# Reading a nanobody interface with acyl-CoA-binding protein

The surface to be covered is a largely helical face of acyl-CoA-binding protein from Sauria, with an adjoining loop. The binder is a nanobody of 120 residues. Every structure and outcome here comes from computation rather than experiment.

Target sequence: MSEAAFQKAAEEVKQLKSQPTDQEMLQVYSHYKQATVGDVNTGMSKEDAMKAYIAKVEELKGKYGI

Starting nanobody: QVQLQESGGGLVQPGGSLRLSCAASGSTFVFYDFGWYRQAPGKQREQVATITPVGETDYADSVKGRFTISRDNAKNTVYLQMNSLKPEDTAVYYCNADWAFSDDPEDTSWGQGTQVTVSS

Backbone model:
């Protein structure tokens, strides 16, 4: 999983046409923070957090459009 | 760039209260950090309060216990409740939005400012 794909997803969330719910925001935000800051207390690696973030952004792109 | 519009400033006596509002444009409000900053004549702009997408707040020591920042994601609006106002709170107050998912500082937006004057 590449850093380029993660950075692309980070930019694409900015392009959403409709506002996600608070729950969806929390999911995206939490994965992003784990992927960039790193929180070893969660048990999720930065790599797994990056994958989760990318997957969630793709889901939102399908739901809300870009 | 998100567009920001402040309102709610005015003239108030010491000990009084004001509520500032910041209306934000767009469909990505939930992903911004927001803040209120202020600038008095002849002084540097200073941070007053900030709030994250998940509602975590931070305040300047000079306003703790008196000011409360909040956000309403359904209304795309950020608020600053200012209580127990003092003359030293007199300043132009600015709303600020900072994109949460970028290392790029160019993803910051500012409003035009609203004047708050605390005077007898």
């Amino acid at each position: 999983m590449s850093e380029a794909a993660f950075q692309k997803a980070a930019e694409e969330v900015k392009q959403l046409k409709s506002q996600p719910t608070d729950q969806e925001m929390l999911q995206v935000y939490s994965h992003y923070k784990q992927a960039t800051v790193g929180d070893v207390n969660t048990g999720m690696s930065k790599e797994d957090a990056m994958k989760a973030y990318i997957a969630k952004v793709e889901e939102l792109k399908g739901k809300y459009g870009i | 760039q998100v567009q920001l519009q402040e309102s709610g400033g005015g003239l108030v006596q010491p000990g009084g209260s004001l509520r500032l509002s910041c209306a934000a444009s767009g469909s990505t409000f939930v992903f911004y950090d927001f803040g209120w900053y202020r600038q008095a004549p002849g002084k540097q702009r200073e941070q007053v309060a900030t709030i994250t997408p998940v509602g975590e707040t931070d305040y300047a020591d000079s306003v703790k216990g008196r000011f409360t920042i909040s956000r309403d994601n359904a209304k795309n609006t950020v608020y600053l409740q200012m209580n127990s106002l003092k003359p030293e709170d007199t300043a132009v107050y600015y709303c600020n939005a900072d994109w949460a998912f970028s290392d790029d500082p160019e993803d910051t937006s500012w409003g035009q400012g609203t004047q708050v004057t605390v005077s007898s």

Residues are numbered sequentially along each chain, not by an antibody scheme. Each variant is built from, and compared with, the parent sequence, meaning the best design so far.

## Variant 1

Does Phe31Trp in CDR1 raise, lower or preserve binding? It lowers predicted binding, and Phe31 stays. The phenylalanine rests against the target's Val13, Pro20, Met25 and Val28, a nonpolar patch suited to an aromatic ring. With tryptophan, no reliable pose emerges, so the larger ring may fit poorly in this parent sequence.

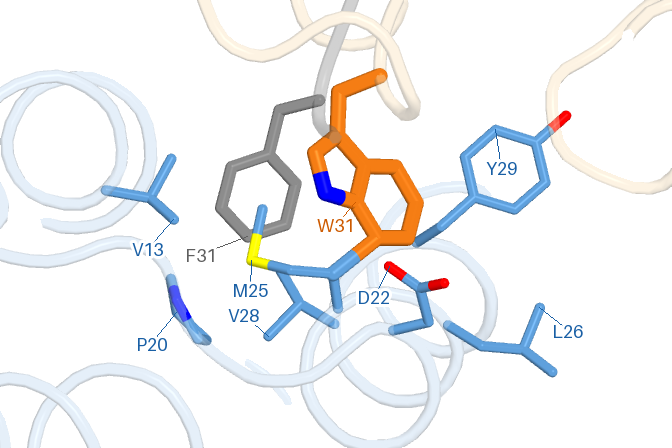
Phe31Trp near the target's Val13, Pro20, Met25 and Val28, with the old side chain gray, the new one orange and target residues blue. In every panel, a dashed line is a polar contact in that particular model; only those that persist from model to model count as bonds in the text.

## Variant 2

How does Phe101Met in CDR3 alter recognition of the target? Predicted recognition improves, and Met101 joins the parent sequence. Like phenylalanine, methionine meets the target's Val13, Val28, Tyr29 and Tyr32 and makes a backbone hydrogen bond to that Tyr32. It also reaches the target's Tyr53, suggesting that a flexible hydrophobic chain follows this surface better than a rigid ring.

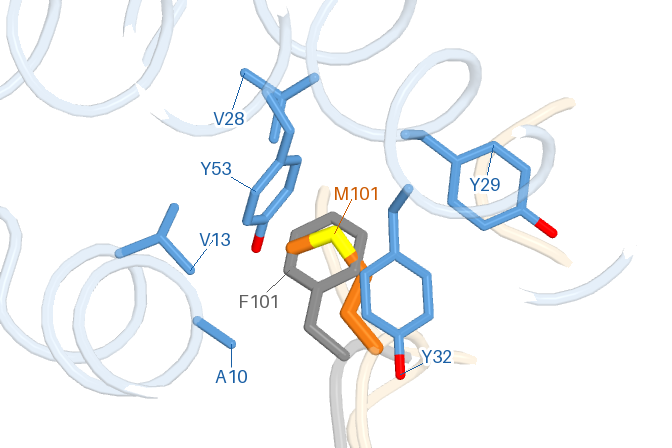
Phe101Met among the target's Val13, Val28, Tyr29, Tyr32 and Tyr53.

## Variant 3

What change in affinity follows Phe29Val in CDR1 with Val54Leu in CDR2? Predicted affinity falls sharply, and neither is kept. Leu54 retains contact with the target's Tyr29 and adds Leu26. However, binder position 29 loses its backbone hydrogen bond to the target's Gln19, and its CDR1 neighbours lose packing against Lys14, Ser18 and Gln19. A displaced CDR1 could explain the fall, though either mutation might cause it.

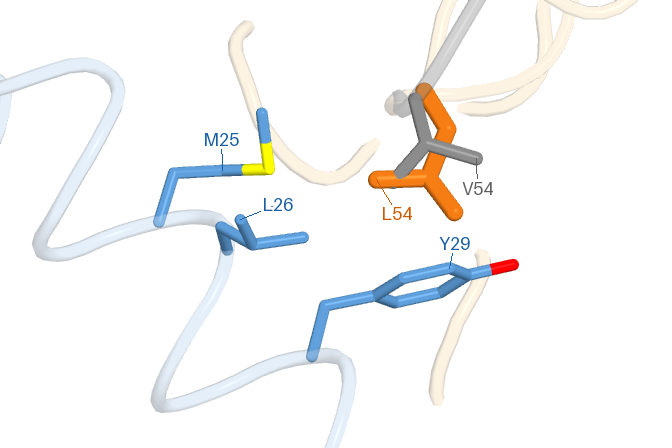
Val54Leu beside the target's Met25, Leu26 and Tyr29.

## Variant 4

Are Ser27Arg and Phe31Gly, both in CDR1, good or bad for binding? Bad, by prediction, so both are dropped. Arg27 keeps serine's hydrogen bond to the target's Leu16 backbone and adds another to that of Ser18. Gly31, lacking a side chain, only grazes Met25, and the binder's Phe29 loses its bond to Gln19. Vacating the nonpolar patch probably outweighs any polar gain.

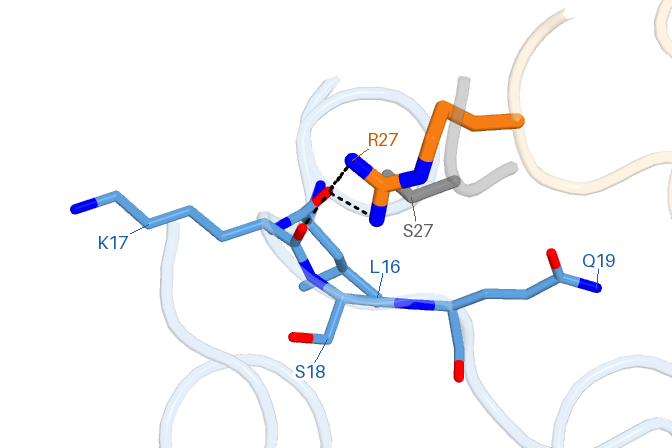
Ser27Arg beside the target's Leu16, Lys17, Ser18 and Gln19.

## Variant 5

Would Phe29Pro with Phe31Tyr improve, impair or maintain binding? The pair is predicted to impair it severely and is discarded. No dependable pose remains to inspect. Proline restricts a backbone that was bonded to the target's Gln19, while tyrosine brings a hydroxyl to a nonpolar patch, so either could contribute.

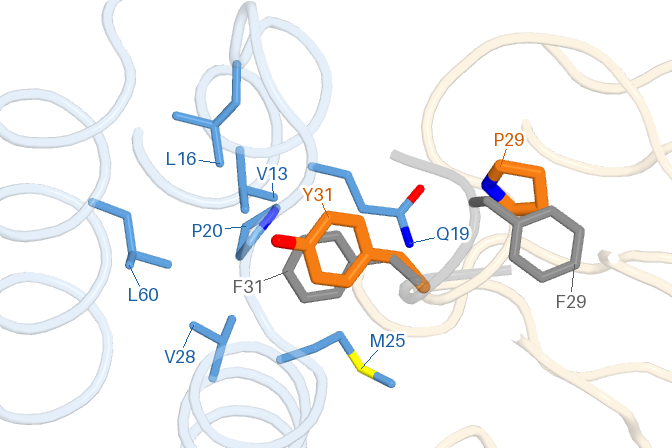
Phe29Pro and Phe31Tyr near the target's Val13, Gln19, Pro20 and Met25.

## Variant 6

How would Val54Thr change the interaction? It is expected to change little, and Val54 stays. Threonine has nearly the same shape as valine and likewise leans on the target's Tyr29, so this spot appears to tolerate a hydroxyl.

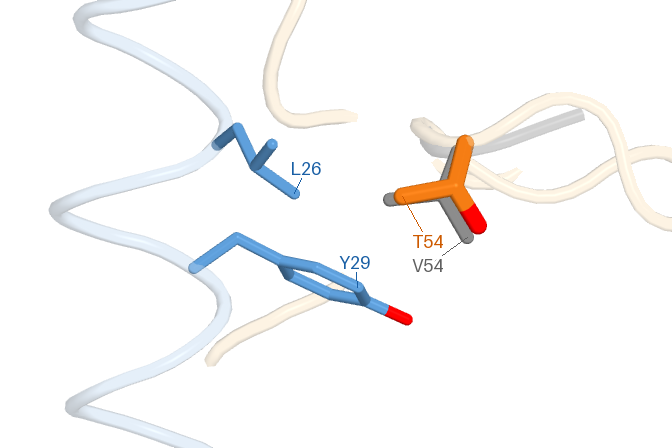
Val54Thr beside the target's Leu26 and Tyr29.

## Variant 7

Consider Ala100Gly in CDR3: does binding rise, fall or hold? Predicted binding falls, so Ala100 remains. Its methyl group sits against the target's Tyr29, whereas glycine trades that contact for a backbone hydrogen bond to Lys33. Lost packing and a looser loop may cost more than the bond returns.

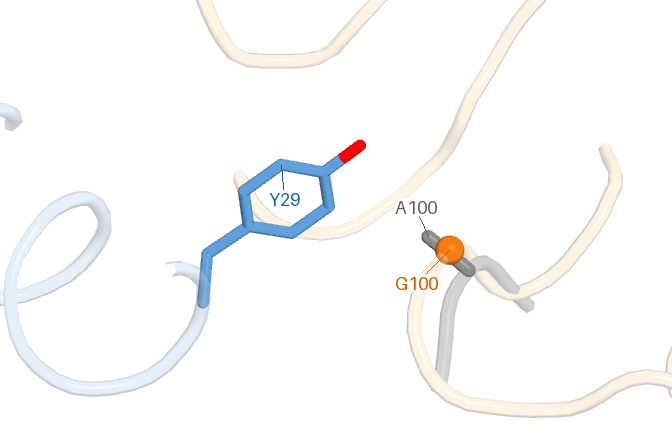
Ala100Gly next to the target's Tyr29.

## Variant 8

How do Ser27Phe, Phe29Tyr and Trp99Arg together alter recognition? Predicted recognition worsens greatly, and none is retained. The complex cannot be modelled with confidence, leaving the cause uncertain. Trp99 in CDR3 lies against the target's Val13 and Lys14, where arginine might be repelled by the lysine, but the CDR1 mutations also disturb positions that engage Leu16, Ser18 and Gln19.

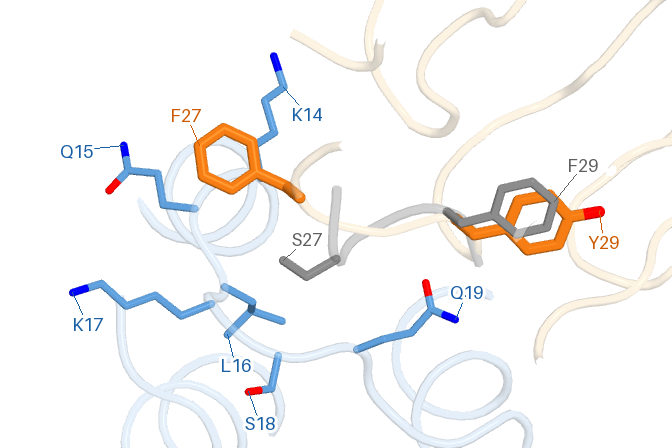
Ser27Phe and Phe29Tyr, laid onto the parent's pose, near target residues Lys14 through Gln19.

## Variant 9

What happens to affinity with Thr28Ile in CDR1 and Thr52Asp in CDR2? Predicted affinity rises, and both enter the parent sequence. Thr28 touches the target's Lys14, whereas Ile28 lies against Leu16 and Gln19, although the binder's Ser27 gives up its contacts. Asp52, like threonine, only brushes the target's Tyr29. The new hydrophobic packing is a plausible benefit, but the mutations are not tested separately.

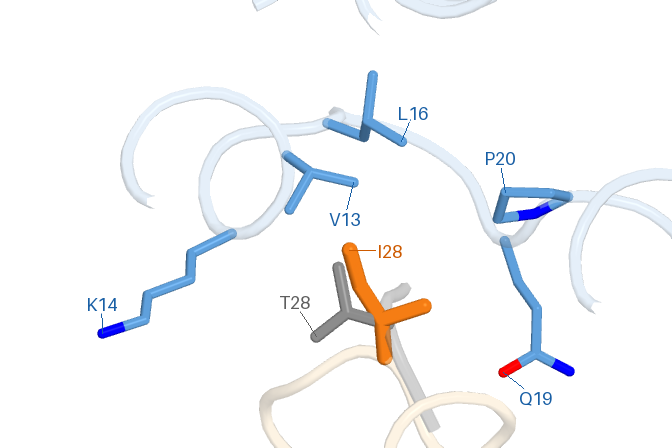
Thr28Ile near the target's Lys14, Leu16 and Gln19.

## Variant 10

In this parent sequence, is Phe31Trp good or bad for binding? The prediction says bad, and Phe31 stays. Tryptophan covers the same patch, adds the target's Leu16 and hydrogen-bonds to the Met25 backbone. Yet the binder loses hydrogen bonds from Val30 to Gln19 and from framework residue Asn73 to Asp22, along with Pro53's packing on Met25. Here the larger ring seems to gain at its neighbours' expense.

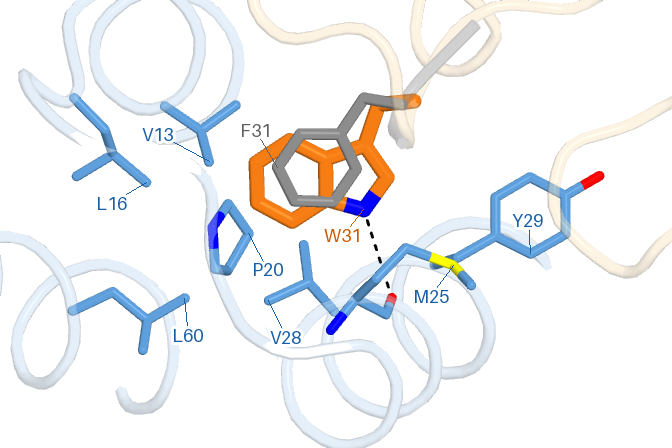
Phe31Trp among the target's Val13, Leu16, Pro20, Met25 and Val28.

## Variant 11

Are Phe31Leu and, in CDR3, Asp107Phe likely to improve, impair or maintain binding? Predicted binding is heavily impaired, and both are rejected. Leu31 retains only Met25 of the target's nonpolar patch. Phe107 touches Lys14 but cannot replace aspartate's salt bridge to it. The binder's Ile28 and Phe29 also lose hold of Gln19, and any of these losses could matter.

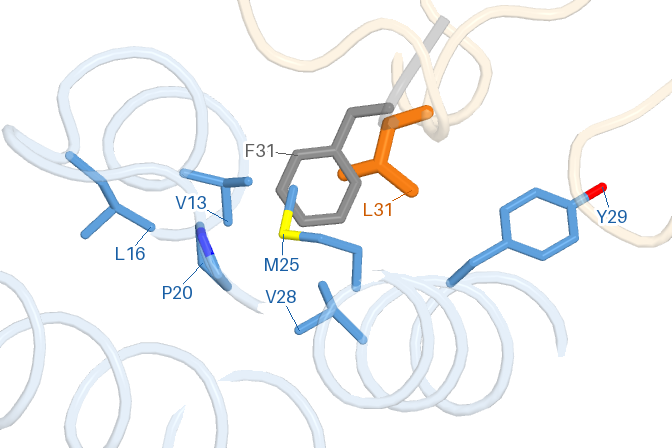
Phe31Leu near the target's Val13, Pro20, Met25 and Val28.

## Variant 12

How would Phe31Trp, Val54Ala and Trp99Tyr change the interaction? They are predicted to strengthen it, and all pass into the parent sequence. Trp31 keeps the nonpolar patch and now hydrogen-bonds to the target's Val13 backbone. Tyr99 stays on Lys14 but exchanges Val13 for Ala10, bonding to its backbone. Ala54 still meets the target's Tyr29, to which the binder's Asp52 gains a hydrogen bond.

Since Phe31Trp alone fares worse, the smaller residues at binder positions 54 and 99 may let the ring settle differently.

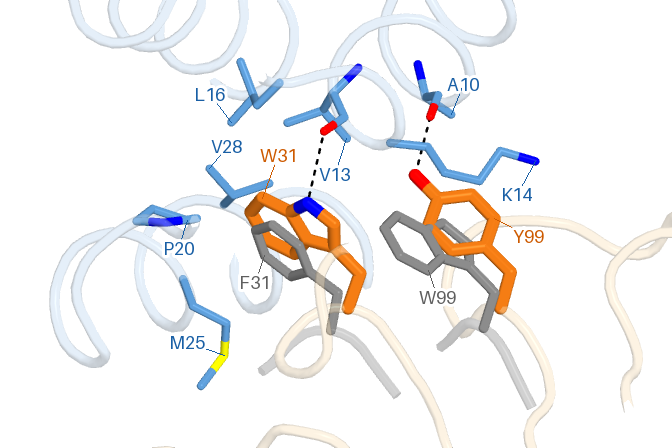
Phe31Trp and Trp99Tyr near the target's Ala10, Val13, Lys14 and Met25.

## Variant 13

Do Ser27Phe and Tyr32Phe in CDR1, with Thr108Asn in CDR3, raise, lower or preserve binding? They roughly preserve predicted binding and are not adopted. Binder positions 27 and 108 have no lasting target contact before or after, and position 32 loses only a faint touch on Lys14. Little at the interface appears to depend on them.

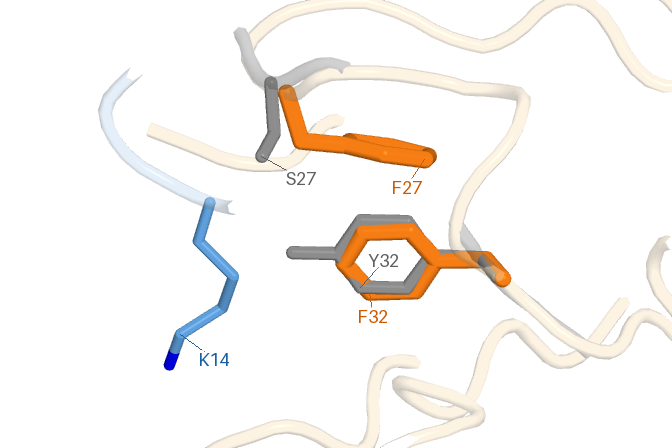
The binder's Tyr32Phe and Ser27Phe, with the target's Lys14.

## Variant 14

How does Tyr32Phe with Phe34Leu, both in CDR1, alter recognition? Predicted recognition worsens, and the parent sequence stands. Only the faint touch on the target's Lys14 disappears, so contacts do not explain the result. Tyr32Phe is tolerated in the previous variant, hinting that the binder's Phe34 supports its loops from within.

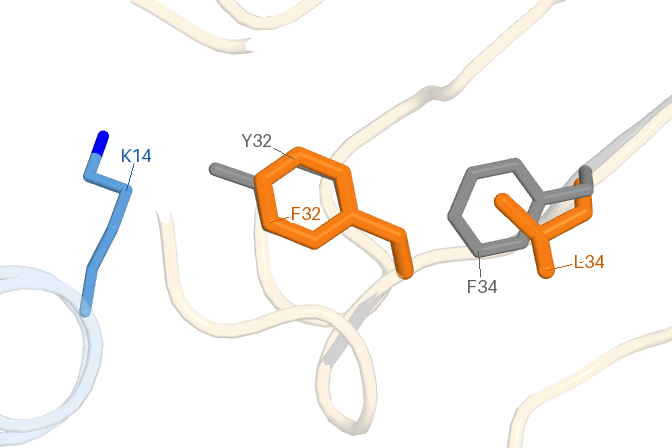
The binder's Tyr32Phe and Phe34Leu, with the target's Lys14.

## Variant 15

What change in affinity follows the reversion Tyr99Trp? Predicted affinity falls, so Tyr99 stays. Tryptophan retains the target's Lys14 but loses both packing and the hydrogen bond at Ala10. The binder's Trp31 switches its bond from Val13 to Met25, and Asp52 loses its bond to Tyr29. This isolates a benefit of Tyr99 in this background and suggests that binder positions 31 and 99 work together.

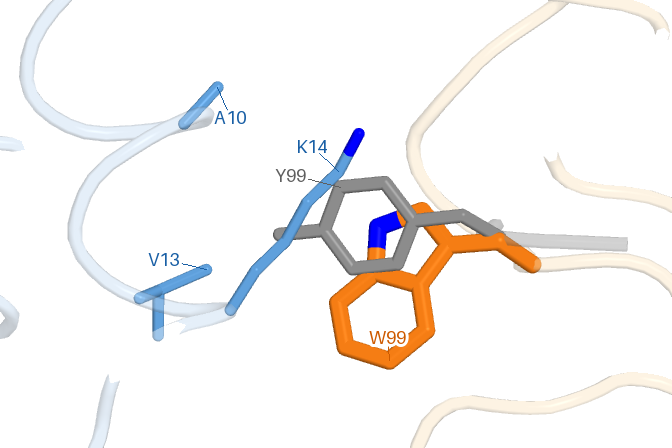
Tyr99Trp beside the target's Ala10, Val13 and Lys14.

## Variant 16

Is Val30Met in CDR1 good or bad for binding? It is predicted to be very bad, and Val30 remains. Both side chains meet the target's Gln19, Pro20 and Met25, but the binder's Asn73 loses its backbone hydrogen bond to Gln19. The longer chain may push the framework away, though the contacts hardly account for so large a fall.

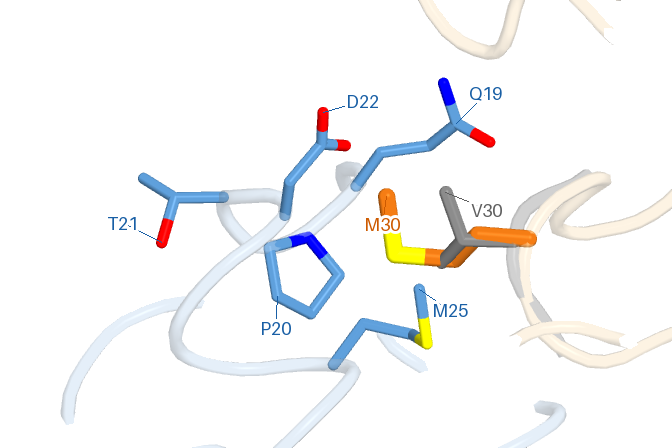
Val30Met near the target's Gln19, Pro20, Asp22 and Met25.

## The resulting design

The best design is variant 12, carrying Thr28Ile, Phe31Trp, Thr52Asp, Val54Ala, Trp99Tyr and Phe101Met. Its predicted binding is far better than that of the start, with moderate confidence in the modelled interface.

Final nanobody: QVQLQESGGGLVQPGGSLRLSCAASGSIFVWYDFGWYRQAPGKQREQVATIDPAGETDYADSVKGRFTISRDNAKNTVYLQMNSLKPEDTAVYYCNADYAMSDDPEDTSWGQGTQVTVSS

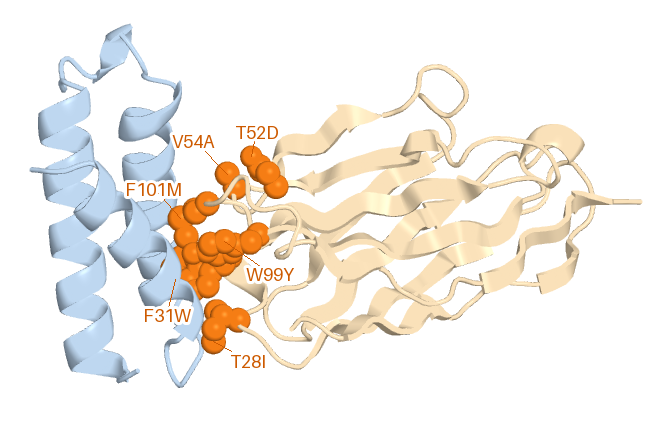
The final complex, with the target pale blue, the binder pale orange and side chains that differ from the start as orange spheres.

## What this target wants from a binder

The predictions favor hydrophobic packing secured by backbone hydrogen bonds. Binder position 31 suits an aromatic ring over the target's Val13, Pro20, Met25 and Val28, with tryptophan succeeding only alongside Ala54 and Tyr99. Position 101 favors flexible methionine among the target's tyrosines, and position 99 favors a tyrosine that reaches Ala10.

The favored design holds the target's Gln19 with Ile28, Phe29, compact Val30 and Asn73. It surrounds the target's Tyr29 with Asp52, Pro53 and a small residue at 54, and pairs Asp107 with Lys14.

The predictions argue against glycine at binder position 100, methionine at 30 and a return to tryptophan at 99. Replacing Phe29, Phe34 or Asp107, or shrinking position 31, also looks risky, although that evidence comes only from combined mutations.